# Tuning a nanobody against a bacterial RidA family protein

The starting design is a 123-residue nanobody modelled against one side of a bacterial RidA family protein. Its CDR3 runs along the target's N-terminal strand, CDR1 and CDR2 meet the end of a helix and the loop that follows, and framework residues rest against another helix.

Target: MSRLTHISAPAGVSPATQYTHVVMGTGRFVAISGQLPLDKEGNLVGEGDPAAQARQVFDNLWHCLVAAGGSFRDVVKLTYFVTDMAYMPAIRSARDTYLDPARLPAASAVQVSALVSPQCLMEIEAYAVL

Starting nanobody: QVQLQESGGGLVQAGGSLRLTCALSERIDRFIYAGWFRQPPGKEREFVASLIISRDITHYTDSVKGRFTISRDNAENTLYLQMNSLKTEDTAVYYCAAEGYGSGEYYTSEYYWGQGTQVTVSS

In silico complex, binder last:
Amino acid sequence: MSRLTHISAPAGVSPATQYTHVVMGTGRFVAISGQLPLDKEGNLVGEGDPAAQARQVFDNLWHCLVAAGGSFRDVVKLTYFVTDMAYMPAIRSARDTYLDPARLPAASAVQVSALVSPQCLMEIEAYAVL
Amino acid sequence: QVQLQESGGGLVQAGGSLRLTCALSERIDRFIYAGWFRQPPGKEREFVASLIISRDITHYTDSVKGRFTISRDNAENTLYLQMNSLKTEDTAVYYCAAEGYGSGEYYTSEYYWGQGTQVTVSS
Repeated sequence: MSRLTHISAPAGVSPATQYTHVVMGTGRFVAISGQLPLDKEGNLVGEGDPAAQARQVFDNLWHCLVAAGGSFRDVVKLTYFVTDMAYMPAIRSARDTYLDPARLPAASAVQVSALVSPQCLMEIEAYAVL
Repeated sequence: QVQLQESGGGLVQAGGSLRLTCALSERIDRFIYAGWFRQPPGKEREFVASLIISRDITHYTDSVKGRFTISRDNAENTLYLQMNSLKTEDTAVYYCAAEGYGSGEYYTSEYYWGQGTQVTVSS
């Protein structure tokens, strides 16, 4: 498990509530492919339901982290790809079941025209340091 | 200096139960995350269970879900792992860990680790 340093609101940068501006660490670099709201059989979970999809995506990220020997504590960056920014509250609710809002990773959230499957409302990738 | 001390390990028959205890040298609510890890013979240390202290939210590795329960006692500054329906593959050295909480615009955090307690499950 790595030592992580969090830097919020560095000089010249505005404050934020939904991410930490800079997260630094030394250790084994881990990249986790963007996760889609699919179960282990490859079936969509939560068609038309952003909250159910977010829960499945975070469960998938969790399994990837555990396979790497880590946990969500080790995540330094999350990137959210959504087809509608209105899904972000559901995503944050699922995130908060794994992460303490007082210790968030760095993050990006972007709206895209399409994901690989039109029924997928989101895809979330992660980077961690162990 | 933060110190963690595990106890409660030992030899137990398959199907049996053990409760591990982790005494922390500081108040448990000064930590962000706490958890249990284990190192099976000849393998790397692996995640078992975690607790998000401020939210009282728990997570488990799949192989222990429904059998193990992580909990805490704030008054005693103690973390527990209740292990039920033990299997021989649960044999490992068990470690408790906790991550301190920093405040302000710049902080560094890391896990503090206990010394480990041996759990041996016989068939």

Numbering is sequential along each chain and follows no antibody scheme. Every structure, gain, loss and neutral effect described here is a computational estimate, with no measurement behind it. Each mutant is made from the parent, the best design so far, and compared with it.

## CDR3 and CDR1 beside the target's loop

Q: What does G100T do in CDR3?

A: It is predicted to be helpful, and the mutant becomes the parent. Neither glycine nor threonine makes a steady target contact here, and binder Ile52 loses its packing against target Leu99. The contacts do not explain the gain.

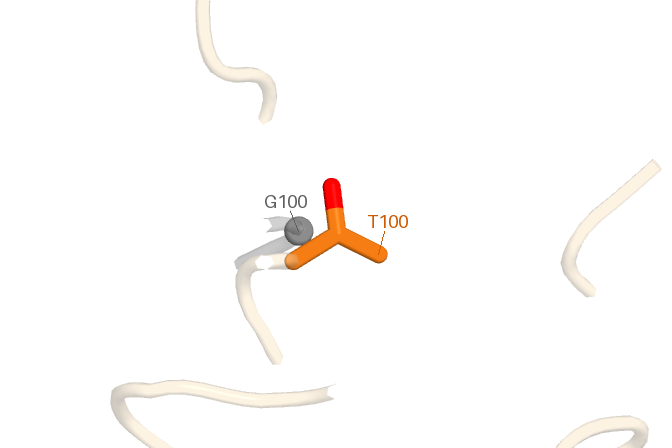
G100T, with no target residue near enough to draw; close-ups show old side chains in gray, new ones in orange and target residues in blue. These views use one predicted model apiece and draw its polar contacts as dashes; the text follows the consensus of the predictions, so the two can differ.

Q: How does Y33E fare in CDR1?

A: It is predicted to be very harmful. Binder Tyr33 packs against target Arg73, Asp100 and Arg103 and hydrogen-bonds to the Asp100 backbone. With glutamate, no reliable complex emerges. An acid might seem to suit two arginines, but it apparently cannot replace the broad ring.

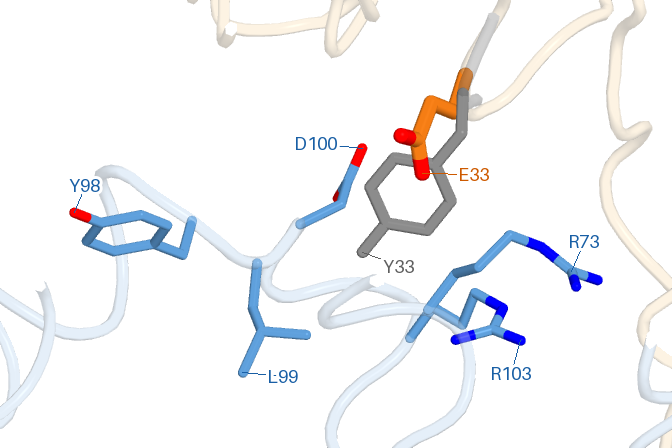
Y33E with target Arg73, Tyr98, Leu99, Asp100 and Arg103.

Q: What about the small, uncharged side chain of Y33A?

A: This mutant underperforms badly in silico, again without a dependable pose. Alanine adds no charge, so losing the tyrosine's packing and hydroxyl is probably enough to explain both results.

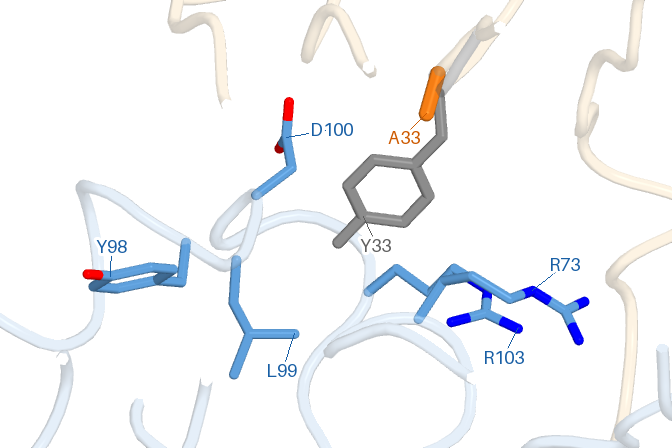
Y33A laid onto the parent's pose, with target Arg73, Tyr98, Leu99, Asp100 and Arg103.

Q: What happens when CDR1 and CDR3 change together in Y33L/Y106R?

A: The pair is predicted to destabilize the complex severely, leaving its arrangement uncertain. Leucine replaces the ring beside the target's arginines, while arginine replaces binder Tyr106, which packs against target Thr5 and Ile7. The result fits a need for tyrosine at binder position 33, but either change could be responsible.

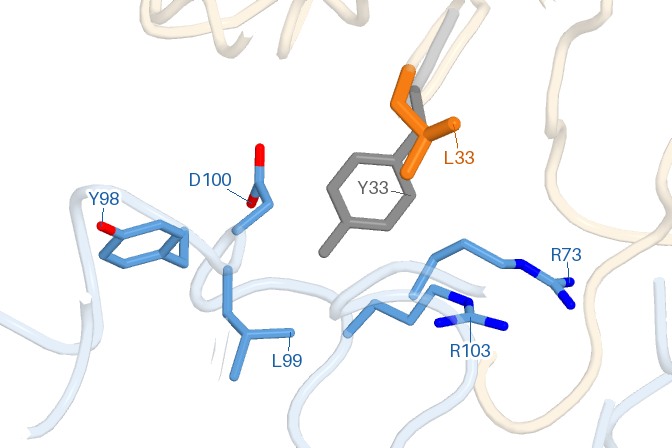
Y33L laid onto the parent's pose, with target Arg73, Tyr98, Leu99, Asp100 and Arg103.

## CDR3 along the N-terminal strand

Q: What is the effect of removing a methyl group with T108S?

A: It is predicted to be harmful. Serine keeps the threonine's packing against target Arg3 and its hydrogen bond to target Thr5, though binder Tyr106 loses touch with Thr5. Threonine's branched side chain favors an extended backbone, so it may hold this stretch in shape better.

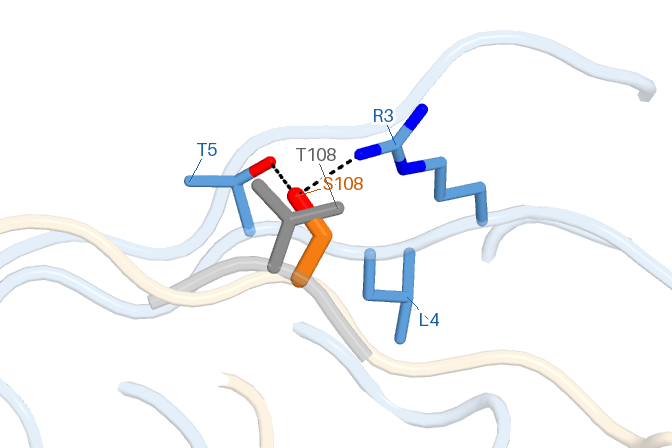
T108S with target Arg3, Leu4 and Thr5.

Q: How does Y107A compare with the parent?

A: It underperforms in silico. Alanine keeps the backbone hydrogen bond with target His6 but loses the ring's packing on that residue and the hydrogen bond to the backbone of target Ala102. Binder Tyr101 also leaves Ala102, and binder Glu105 loses its backbone bond with target Ser8. Although binder Ile52 regains target Leu99, the ring appears to be needed to seat CDR3 fully.

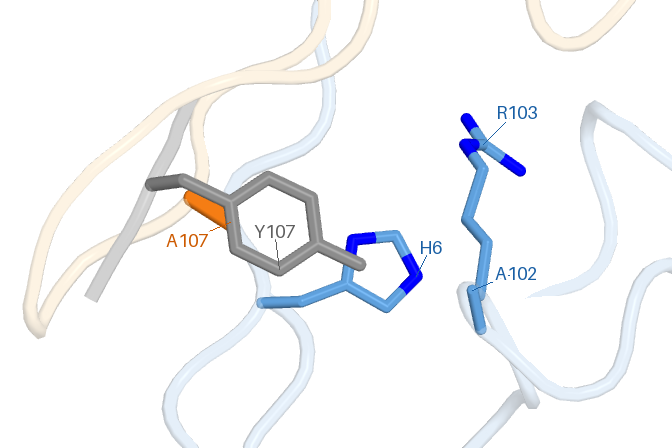
Y107A with target His6, Ala102 and Arg103.

Q: What follows from adding a methyl group with S109T?

A: The change is predicted to be very harmful, and the mutant has no trustworthy pose. Binder Ser109 pairs its backbone with target Leu4 and hydrogen-bonds to target Arg103. Threonine also has a hydroxyl, so the likely problem is a lack of room for its branch.

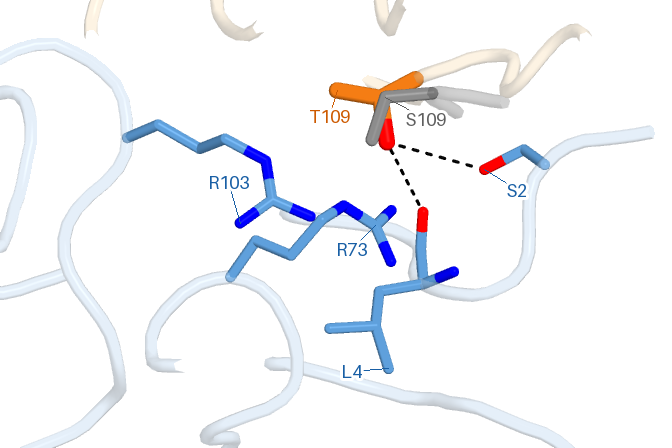
S109T with target Ser2, Leu4, Arg73 and Arg103.

Q: What does proline do in Y107P?

A: It is predicted to destabilize the complex greatly. Alanine here retains the backbone bond with target His6, whereas proline gives no convincing complex. Besides removing the tyrosine ring, proline lacks an amide hydrogen and restricts the backbone, which probably disrupts the strand pairing.

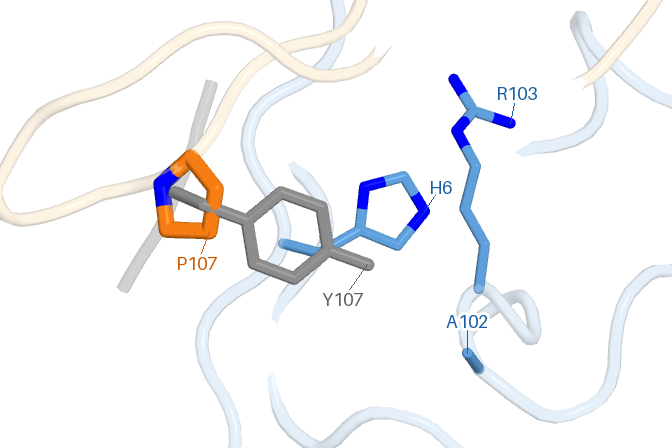
Y107P with target His6, Ala102 and Arg103.

Q: And the neighboring tyrosine, changed by Y106T?

A: This mutant outperforms the parent in silico and takes its place. Tyrosine packs against target Thr5 and Ile7, threonine against Ile7 alone, and binder Tyr101 loses a hydrogen bond to target Asp100. Those losses cannot account for a gain, but a compact, branched residue may suit the extended backbone better.

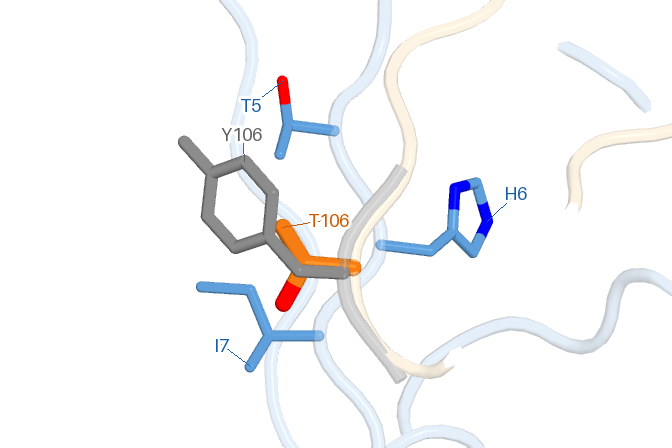
Y106T with target Thr5, His6 and Ile7.

## The base of CDR2 and the flanks of the strand

Q: What comes of S50H in CDR2?

A: It is predicted to be helpful and is carried forward. Serine only grazes target Trp62, and histidine only grazes target Ser71. Nearby, however, binder Phe47 gains packing against target Gly70 and Ser71, and the backbone of binder Tyr60 hydrogen-bonds to Trp62, while binder Tyr33 gives up its contacts with target Asp100. The larger side chain may act indirectly, adjusting how the framework sits.

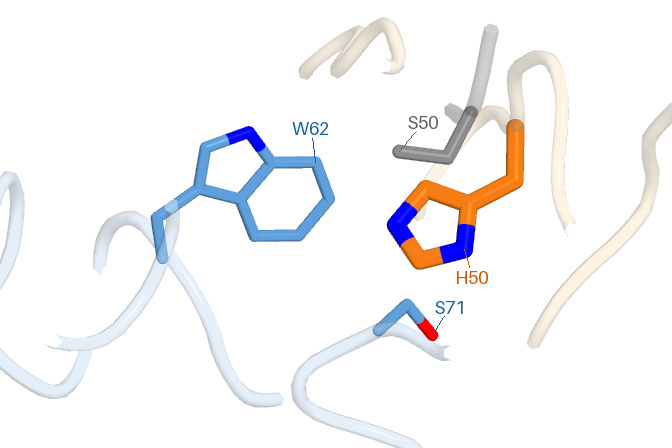
S50H with target Trp62 and Ser71.

Q: How does an aromatic ring fare in E105Y?

A: It is predicted to be harmless but no improvement, so the parent stays. Both residues form a backbone hydrogen bond with target Ser8, and tyrosine adds packing against target Ser8 and Ala9. Extra contact with this loop seems to be worth little.

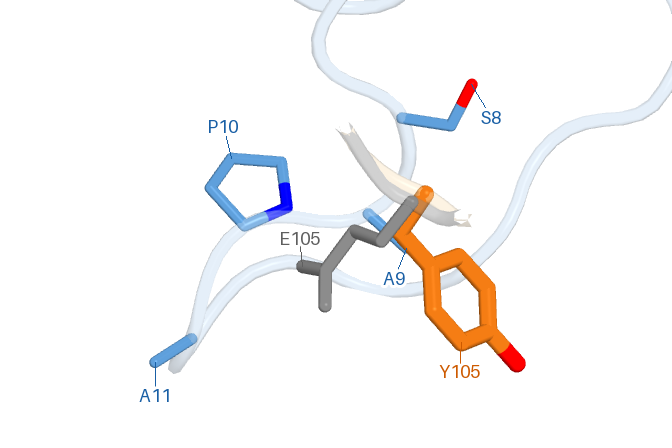
E105Y with target Ser8, Ala9, Pro10 and Ala11.

Q: What does the smaller ring of Y111H do?

A: The mutant underperforms in silico. Binder Tyr111 packs against target Met1 and Arg73. Histidine keeps Met1 and picks up target Arg3, but trades the Arg73 packing for a hydrogen bond, and binder Glu110 stops packing against Arg3. A broad aromatic face may suit Arg73 better than a polar link does.

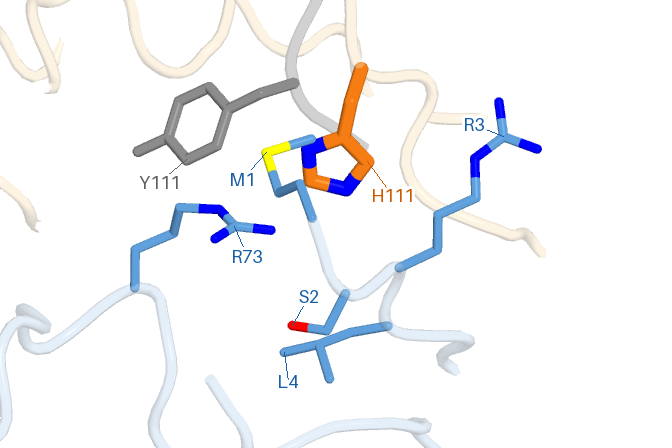
Y111H with target Met1, Ser2, Arg3, Leu4 and Arg73.

## CDR2 and CDR1 around target Asp100

Q: What is the result of placing an acid in CDR2 with I52D?

A: It is predicted to be very harmful. Binder Ile52 packs against target Tyr98 and Asp100, whereas aspartate loses Tyr98 and sets its negative charge close to that of Asp100. Binder Tyr33 and Arg55 make new contacts with this loop, but binder Tyr101 loses a hydrogen bond to Asp100 and binder Thr106 leaves target Ile7. Charge repulsion probably compounds the loss of nonpolar packing.

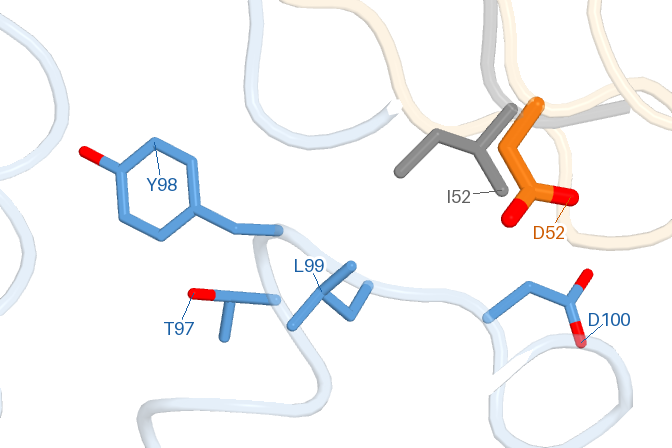
I52D with target Thr97, Tyr98, Leu99 and Asp100.

Q: How about a neutral side chain there, with I52T?

A: It is predicted to destabilize the complex sharply, and no pose can be assigned with confidence. Threonine is branched like isoleucine, but smaller and polar. Repulsion is therefore unlikely to be the whole story: the site seems to need nonpolar bulk against target Tyr98.

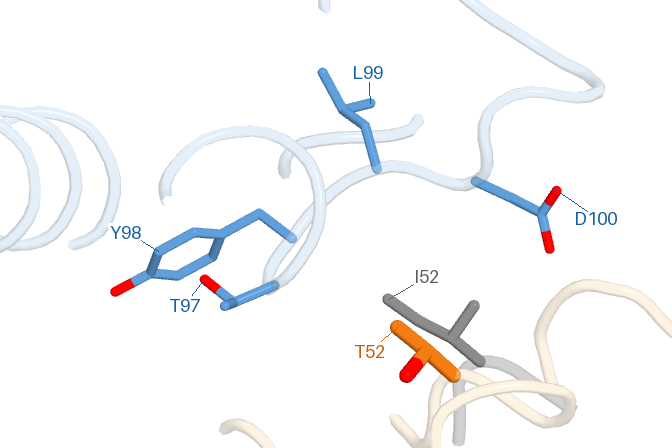
I52T with target Thr97, Tyr98, Leu99 and Asp100.

Q: What does I32Y do in CDR1?

A: It underperforms by a wide margin in silico. Tyrosine packs against target Asp100 and Arg103 just as isoleucine does, and binder Arg55 gains target Pro101. Farther away, binder Phe47 loses target Gly70 and Ser71, and binder Glu44 loses a salt bridge with target Arg28. The bulkier ring may tilt the nanobody at the framework's expense.

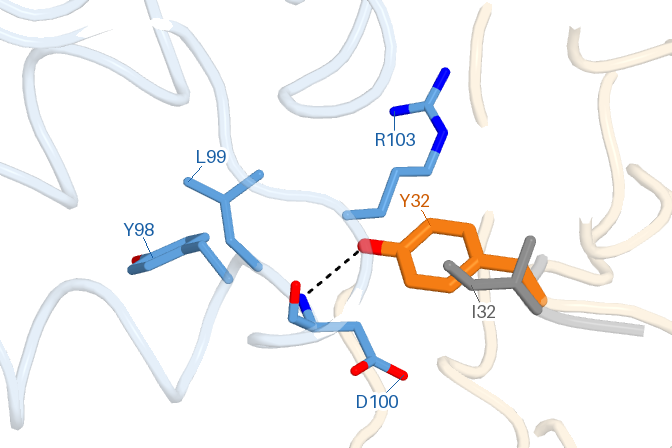
I32Y with target Tyr98, Leu99, Asp100 and Arg103.

## Combined changes in CDR3

Q: How does Y101R/E105G fare?

A: The pair is predicted to be neutral and is not kept. Binder Tyr101 hydrogen-bonds to target Asp100 and packs against target Ala102, whereas arginine finds no lasting partner. Glycine preserves the backbone bond with target Ser8. Binder Ser109 gains a hydrogen bond to the backbone of target Leu4, and binder Thr106 loses target Ile7. Both replaced side chains look dispensable, though their effects could offset each other.

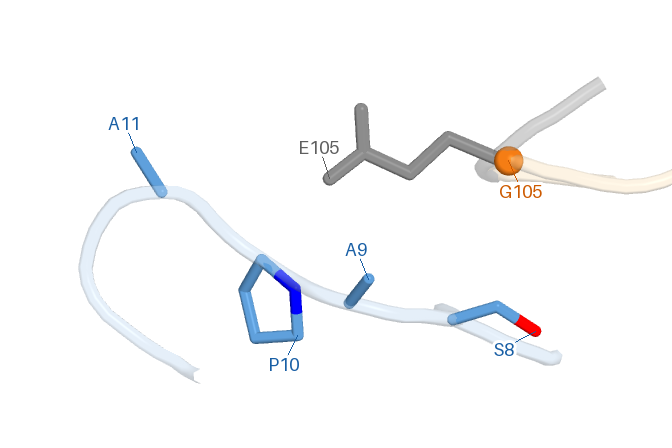
E105G with target Ser8, Ala9, Pro10 and Ala11.

Q: What about Y107P/S109R?

A: It is predicted to be very harmful, with no credible pose. The changes fall on the binder residues that pair with the backbone of target His6 and Leu4. Arginine could crowd the serine's site and repel target Arg103, but proline alone already has a large effect, so arginine's share is unknown.

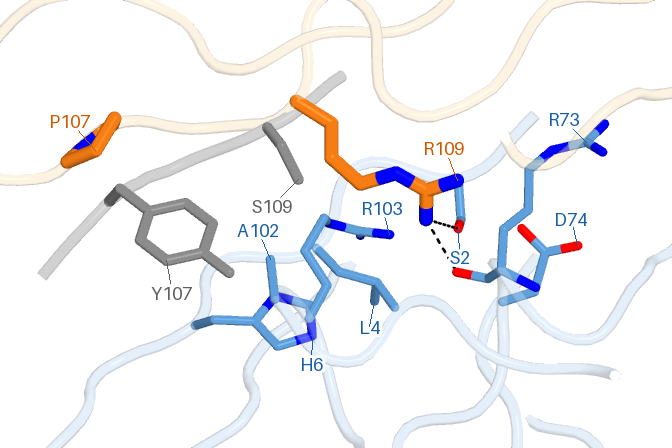
Y107P/S109R with target Ser2, Leu4, His6, Arg73, Asp74, Ala102 and Arg103.

Q: What happens with T100G/T106I?

A: The mutant outperforms the parent in silico and replaces it. The restored glycine just brushes target Arg103, isoleucine packs against target Ile7 as threonine does, and binder Trp113 loses target Met1. Isoleucine keeps the branching and offers Ile7 a more hydrophobic partner, which may help, but neither change is tested alone on this parent.

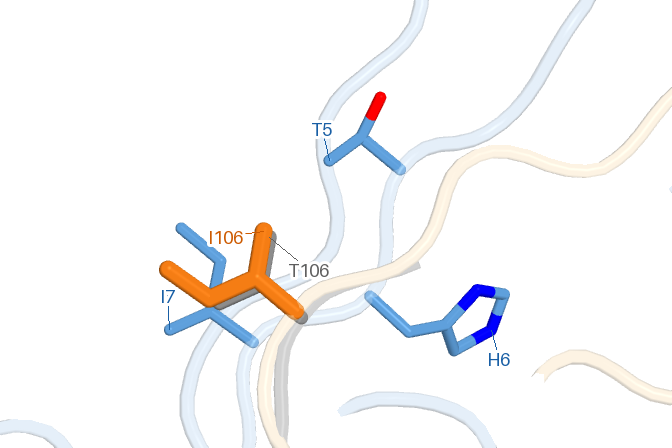
T106I with target Thr5, His6 and Ile7.

## The interface as a whole

The best design is the T100G/T106I mutant. With binder position 100 back to glycine, it differs from the start only by S50H/Y106I. It far outperforms the starting design in silico, and its interface is predicted with confidence.

Best design: QVQLQESGGGLVQAGGSLRLTCALSERIDRFIYAGWFRQPPGKEREFVAHLIISRDITHYTDSVKGRFTISRDNAENTLYLQMNSLKTEDTAVYYCAAEGYGSGEIYTSEYYWGQGTQVTVSS

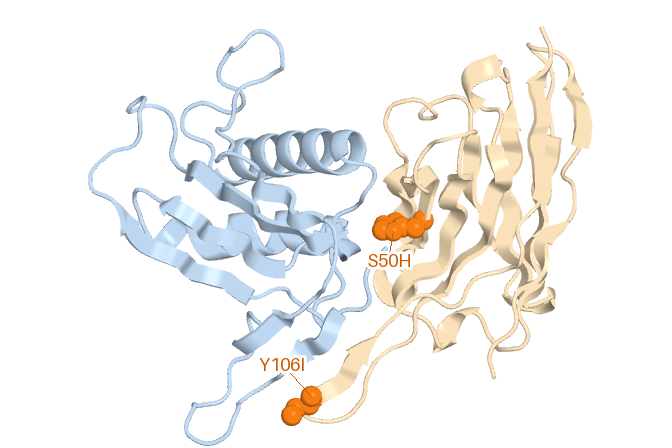
The final complex, with the target in pale blue, the binder in pale orange and the side chains that differ from the start as orange spheres.

The predictions favor a CDR3 whose backbone pairs with target Leu4, His6 and Ser8 through binder positions 109, 107 and 105. Along that stretch they prefer a small serine at 109, threonine at 108, tyrosine at 107 and a compact, branched residue at 106 facing target Ile7. Binder position 105 appears tolerant, and position 100 shows no clear preference.

Around target Arg73 and Arg103, the predictions favor binder Tyr33 and Tyr111 against the former and Ile32 against the latter. Binder Glu99 forms modelled salt bridges with both, though it is never varied. Target Tyr98 is best met by the nonpolar binder Ile52, and histidine at binder position 50 goes with broader framework contact around target Trp62, Gly70 and Ser71.

The changes to avoid, by these predictions, are proline in the paired strand, extra bulk at binder positions 32 and 109, smaller replacements for the tyrosines at 33, 107 and 111, and a polar residue at 52, where an acid also faces the like charge of target Asp100.